The target was a methyltransferase from Hyphomonadaceae, possibly just one domain of the protein. Its site combined an exposed β-strand, a neighboring helix and several loops, and a 93-residue minibinder was fitted against it. All structures and binding effects here, however believable, were computed rather than measured.

Target sequence: MQGPHELWFMPDNRPQGFGDPEETFAEIARILGDGGKLIVLDHAAPEGAPASTGGDTHRIDPDIITSLAEGAGLTLADTSDLFANPEDDGTRNVFDPTIRGSTDQFLFTFVK

Starting binder: QHIEEIAKDKNARKLLKEILKLYEKEGIKEFGDEINVIIPSEDSGKMYAIILSPESNIKSAKILAKFLRKRFGENIRPVIIKSKKELEEFLNQ

The two are predicted to dock like this:
């Protein structure tokens, strides 16, 4: 497994995957105390990319993460470009030698 | 054990150092609210769940760690850090 993007996506060779992503975020949110935070870092896929990029390129469209977290009742409180790389357009597999270690990554903070 | 591996991870170190800087800048001496950090490993291809939890919330932190392990198995490596001092020690490994 190569990161959080696979937790939220069912690759072809694991049809049940790791369970329903909406259920996963709901359980995280339920266990999190009032005022608690969820911080997610992952390799970015381009806007509109399907969730299958989690299995194909090991990336996820950041909008999929915000939709899951907000659907669980969490609120996006902050974003950061700390791990951003504008020279990575998000189309290469994160293990491609031309981008490995330098992928564009989003960093979101959600609050309950 | 997972804690030593996570302490050497480039993503984990960079993010946790920024969190620690924020605590120091704000004069925060202990964790007030739980912070759950889910990140990809830079090197191992695993995922880390780094739970920064005040002592008063440790039961919930343990429940979350157990849920993540049950749901994701060996694919997730949860660690609970219970204090600012433990976070500093974690980063000095």
């Amino acid at each position: 497994m190569q990161g959080p993007h696979e937790l939220w996506f069912m690759p072809d060779n694991r049809p049940q995957g790791f369970g329903d992503p909406e259920e996963t975020f709901a359980e995280i949110a339920r266990i999190l105390g009032d005022g608690g935070k969820l911080i997610v870092l992952d390799h970015a896929a381009p806007e509109g990319a399907p969730a299958s990029t989690g299995g194909d390129t090991h990336r996820i469209d950041p909008d999929i993460i915000t939709s899951l977290a907000e659907g669980a009742g969490l609120t996006l409180a902050d974003t950061s470009d700390l791990f951003a790389n504008p020279e990575d357009d998000g189309t290469r597999n994160v293990f491609d030698p031309t981008i490995r270690g330098s992928t564009d990554q989003f960093l979101f903070t959600f609050v309950k | 054990q997972h804690i030593e591996e996570i302490a050497k991870d480039k993503n984990a170190r960079k993010l946790l150092k920024e969190i620690l800087k924020l605590y120091e800048k704000e004069g925060i001496k202990e964790f007030g609210d739980e912070i759950n950090v889910i990140i990809p490993s830079e090197d191992s291809g695993k995922m880390y769940a780094i739970i920064l939890s005040p002592e008063s919330n440790i039961k919930s932190a343990k429940i979350l760690a157990k849920f993540l392990r049950k749901r994701f198995g060996e694919n997730i490596r949860p660690v609970i850090i219970k204090s600012k001092k433990e976070l500093e020690e974690f980063l000095n490994q």

The binder's first strand paired with the target's backbone from K37 to L41. Its second helix lay against target L82, F83 and L107, and its third against target T24, E27, I28 and I31. Each step mutated the best design so far and was compared with it.

The first step was S60W+L64V in the third helix, where S60 grazed target I31 and L64 packed against target I28 and I31. Predicted affinity decreased. W60 still only brushed I31, and V64 touched I31 alone. Valine may have been too small here, though the tryptophan could also have been responsible.

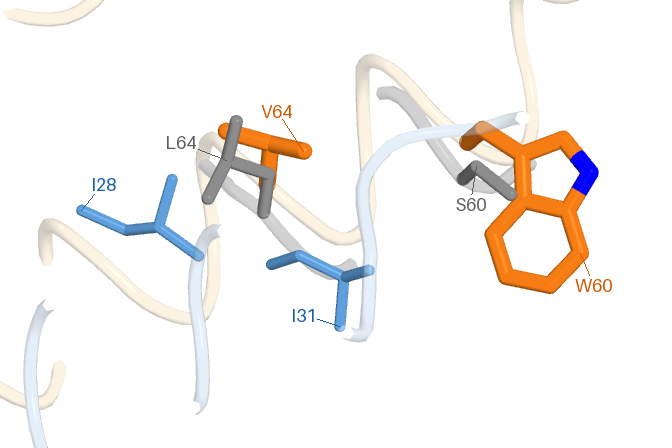
S60W+L64V beside target I28 and I31, with old side chains in gray, new ones in orange and target residues in blue. Throughout, dashed lines are the polar contacts of just the one model drawn; some don't hold up in repeat predictions, and the text doesn't count them.

V37Y+I63V changed a strand residue resting on target I39 and a helix residue resting on target I31. Computed binding went down sharply, and the binder could not be placed reliably. Tyrosine may have been too bulky for the strand, but its effect was not separable from that of trimming I63.

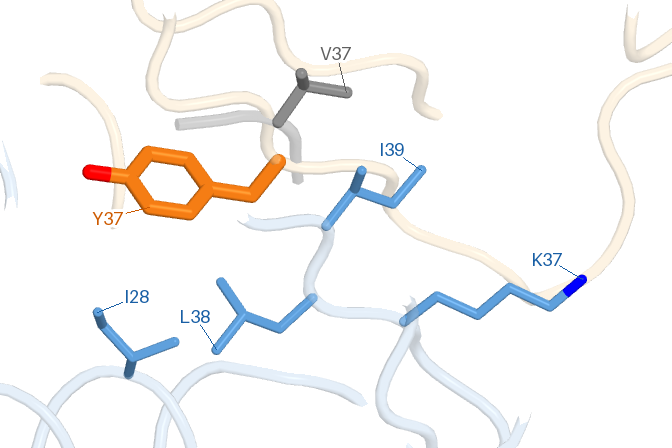
V37Y near target I28, K37, L38 and I39.

Next came I35R+R71Q. Binder I35 lay against target K37 and I39, while R71 hydrogen-bonded to target T24. Predicted affinity was far lower, with no dependable pose. Putting a positive charge beside the target's lysine was one plausible problem, and shortening the side chain that reached T24 was another.

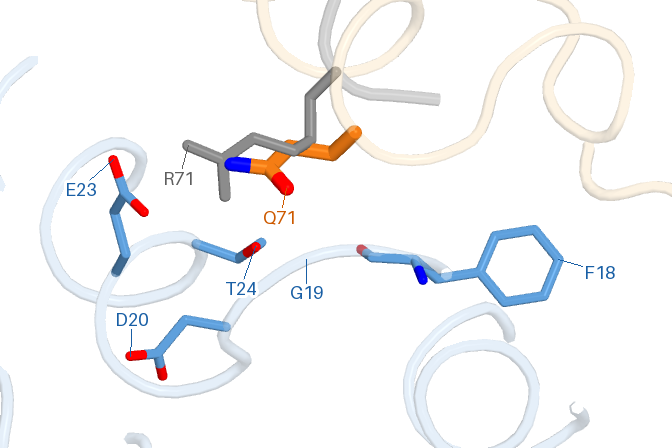
R71Q near target F18, G19, D20, E23 and T24.

G45D+N75W altered two loops: G45 skimmed the target's first three residues, and N75 touched target F18. Predicted affinity increased, and both mutations were kept. The pose shifted, D45 made no lasting contact, and W75 lay against target R14 as well as F18. An indole suits both aromatic and arginine partners, making it the likelier contributor, although it was not tested alone.

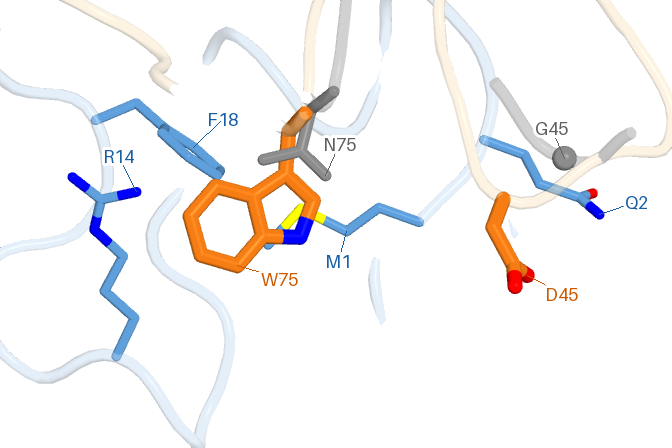
G45D+N75W with target M1, Q2, R14 and F18.

I63N+L68I returned to the third helix, where I63 sat on target I31 and L68 lightly touched target I28. The pair was computed to be strongly unfavorable. The binder moved, N63 scarcely reached I31, and I68 had no consistent partner. A polar amide was probably a poor cover for this hydrophobic face.

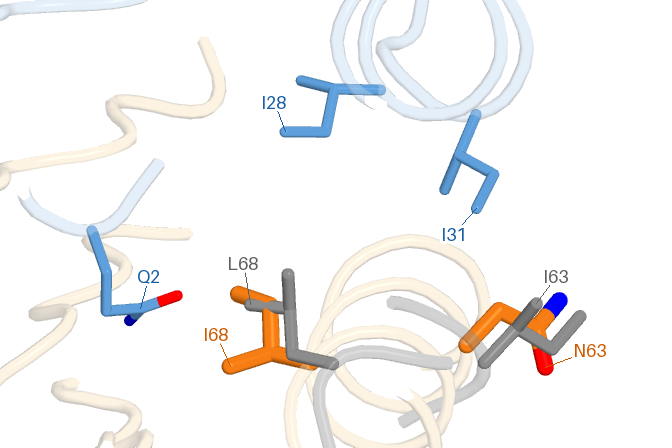
I63N+L68I with target Q2, I28 and I31.

K14Y replaced a second-helix lysine that lay across target L82 and F83. Predicted affinity decreased steeply. Tyrosine kept F83 but lost L82, suggesting that lysine's long, flexible chain followed this surface better than a rigid ring.

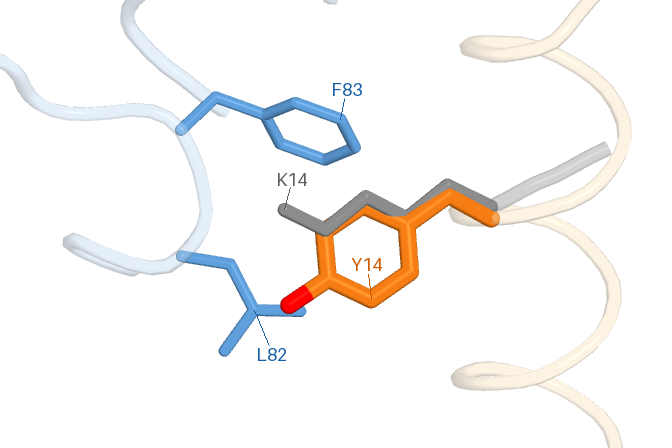
K14Y beside target L82 and F83.

Its neighbor was the subject of L15W, which enlarged a leucine nestled against target L41, F83 and L107. Computed binding went down a long way. Tryptophan traded L41 for target I39, and binder I39 and S41 lost their backbone hydrogen bonds to target L41. The large ring may have pried that end of the strand pairing apart.

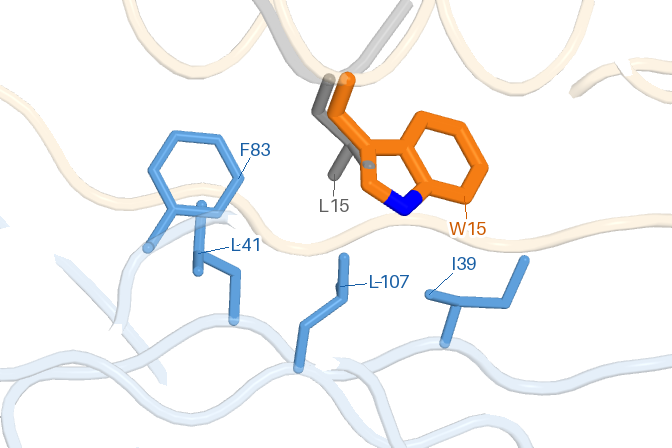
L15W among target I39, L41, F83 and L107.

In the binder's second strand, M47P replaced a methionine touching target G3, P4 and L7. Predicted affinity was much lower. Proline reached only target Q2 and G3, so it gave up hydrophobic packing, and its lack of a backbone NH probably also disturbed the binder's sheet.

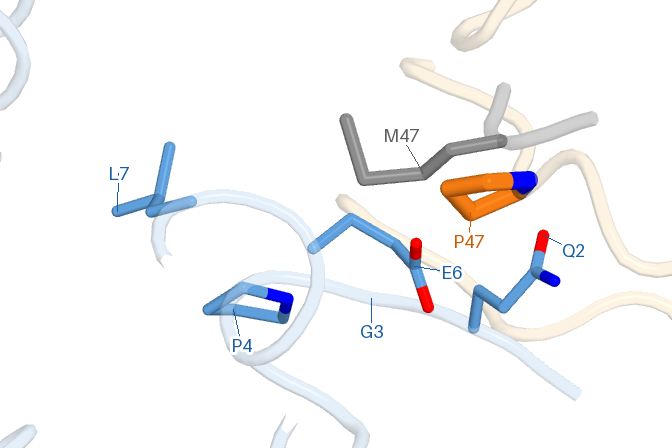
M47P near target Q2, G3, P4, E6 and L7.

I76K changed a third-strand residue that rested on target L7. It was computed to be highly unfavorable, and no trustworthy complex emerged. A charge in this hydrophobic spot could have upset either the interface or the binder's own core.

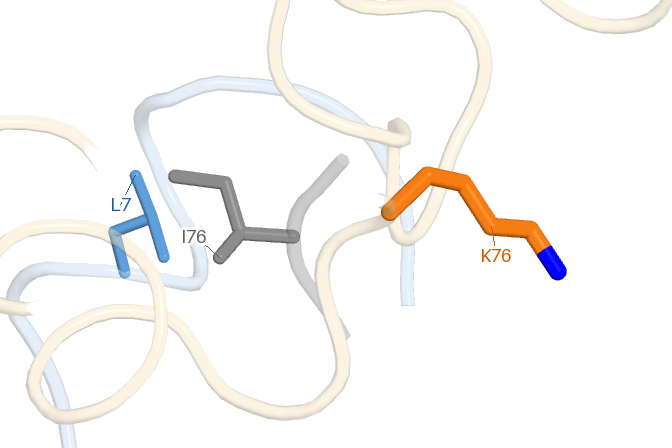
I76K near target L7, with the variant laid onto the earlier design's pose.

The following step was I39L+L64P. Binder I39 touched target W8 and L38 and made backbone hydrogen bonds to target I39 and L41, while L64 lay on target I28 and I31. Predicted affinity decreased greatly, leaving the pose uncertain. Proline inside a helix was the obvious suspect, though leucine also favors strands less than isoleucine does.

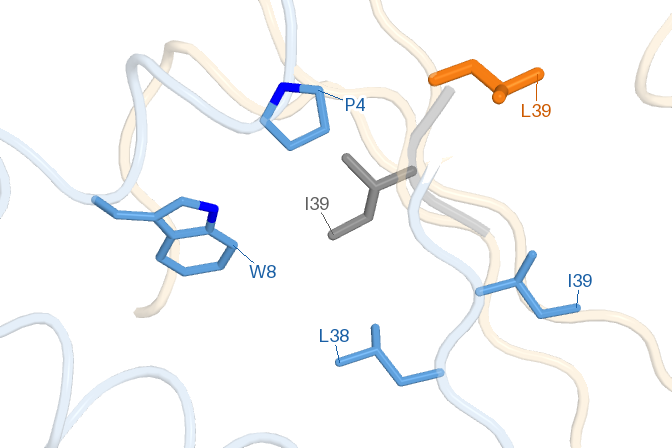
I39L near target P4, W8, L38 and I39, with the variant laid onto the earlier design's pose.

S44N+D45V changed two loop residues that had no stable contact with the target. Computed binding went down markedly. N44 still had no partner, while V45 picked up target M1. These contacts did not explain the result, which might have reflected the loop's own shape.

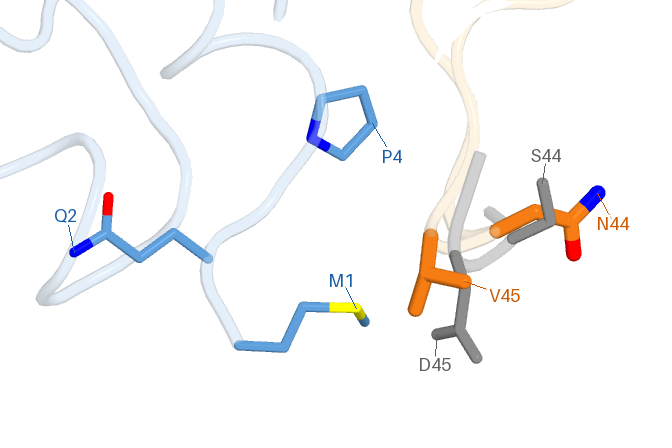
S44N+D45V near target M1, Q2 and P4.

L64I swapped the leucine on target I28 and I31 for its isomer. Predicted affinity was higher, and the mutation was carried forward. I64 packed against I31 alone, but the pose shifted, restoring hydrogen bonds from binder K14 to the backbone of target L82 and between the backbones of binder E34 and target K37. Other contacts near K37 were lost. Isoleucine may have seated the binder better while retaining bulk that valine lacked.

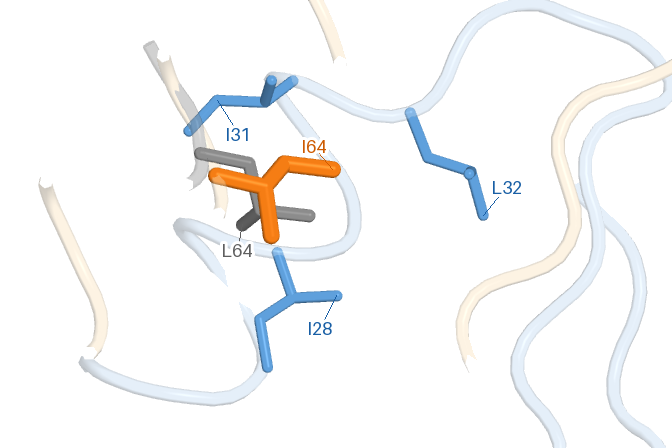
L64I beside target I28, I31 and L32.

E34N+N36V came at the start of the paired strand. Both old residues made backbone hydrogen bonds to target K37, and N36 also bonded to target I39. The pair was computed to be favorable and joined the best design so far. Those bonds survived, V36 added packing against target L32 and L38, and binder L68 settled onto target I28. Valine's strand preference and nonpolar surface offered a likely explanation, although N34 may have contributed.

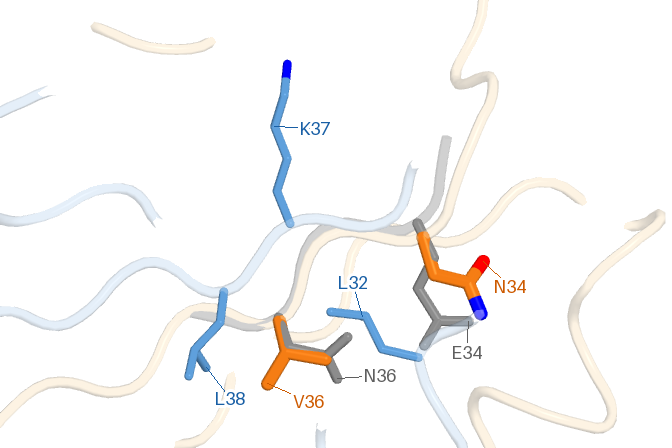
E34N+N36V with target L32, K37 and L38.

With L15R+I35V, the residues replaced were a leucine now touching target F83 and L107 and an isoleucine on target K37 and I39. Predicted affinity decreased. V35 kept both partners. R15 left L107 and touched target L41, F83 and Q105, hydrogen-bonding to the last, while binder N11 lost those same contacts. Arginine seemed to displace an existing interaction while bringing charge into a hydrophobic patch.

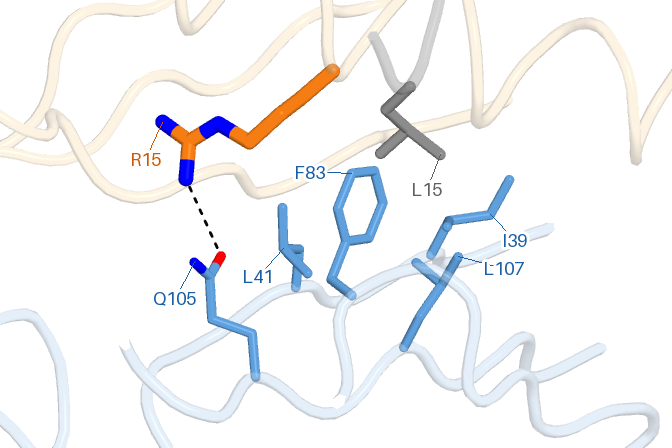
L15R among target I39, L41, F83, Q105 and L107.

P40G+M47L replaced a proline lying against target L41, D42 and H43 and a methionine that by then touched target W8 and F9. Computed binding went down substantially. G40 made only a backbone hydrogen bond to L41, and L47 reached only target G3. New hydrogen bonds formed nearby but apparently could not offset the lost packing at both positions.

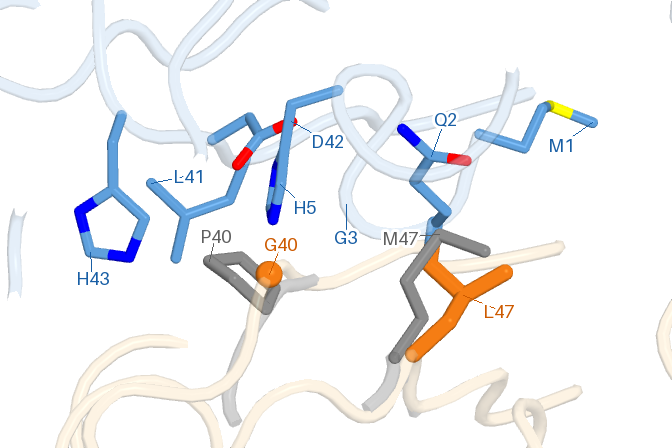
P40G+M47L near the target's N-terminus and its L41, D42 and H43.

In V37L+S44A, the valine had been resting on target I39 and the serine just brushing target F95. Predicted affinity was essentially unchanged, and the pair was not kept. L37 retained I39 and A44 packed against F95. However, binder N11 lost its hydrogen bond to target Q105, and binder D43 exchanged its salt bridge with target R100 for a backbone hydrogen bond. Gains and losses may have canceled.

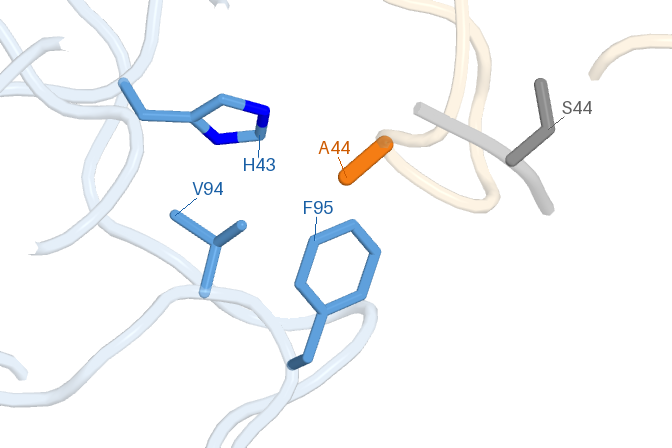
S44A near target H43, V94 and F95, with the old binder laid onto the new pose.

D33M+I63T changed a loop aspartate touching target G35 and the isoleucine on target I31. Predicted affinity was lower. M33 extended to target G36, and T63 still touched I31. Threonine's smaller, more polar side chain probably covered I31 less well, though the methionine's effect was not isolated.

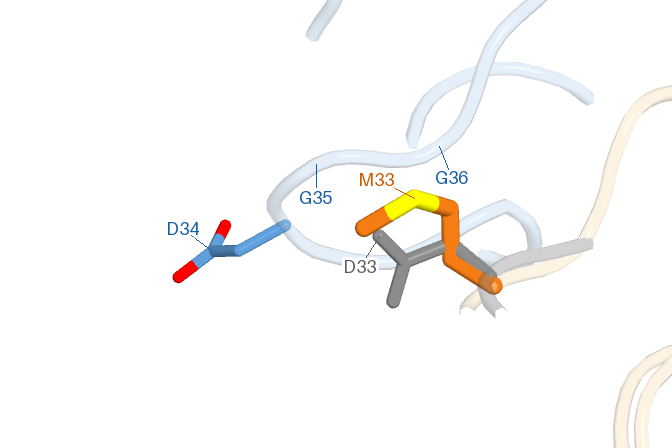
D33M beside target D34, G35 and G36.

The best design overall carried E34N+N36V+G45D+L64I+N75W. Its predicted affinity was far higher than that of the start, and its interface was modeled with confidence.

Final binder: QHIEEIAKDKNARKLLKEILKLYEKEGIKEFGDNIVVIIPSEDSDKMYAIILSPESNIKSAKIIAKFLRKRFGEWIRPVIIKSKKELEEFLNQ

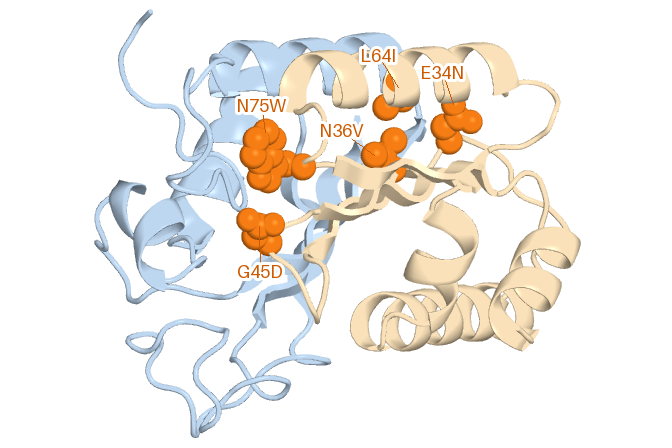
The whole final complex, with the target in pale blue, the binder in pale orange and side chains that differ from the start as orange spheres.

Taken together, the predictions favored a binder strand paired with target K37 to L41, carrying aliphatic side chains at binder positions 35 to 39 and followed by P40. Against the target's helix, they favored hydrophobic packing from binder I63, I64, F67, L68 and F72, with R71 forming a salt bridge to target E23. Every variant that changed I63 lowered predicted affinity, though each included a second mutation.

On the other flank, the preferred binder residues were a flexible K14 across target L82 and F83, a medium-sized hydrophobic L15 against target F83 and L107, and N11 bonding to target Q105. Around the edges, the best model placed binder M47 on target W8 and F9, W75 on target P11 and R14, and D43 opposite target R100. The predictions argued against large rings at binder positions 14 and 15, charged or polar replacements for hydrophobic contacts such as I76, and new prolines inside the binder's helices or strands.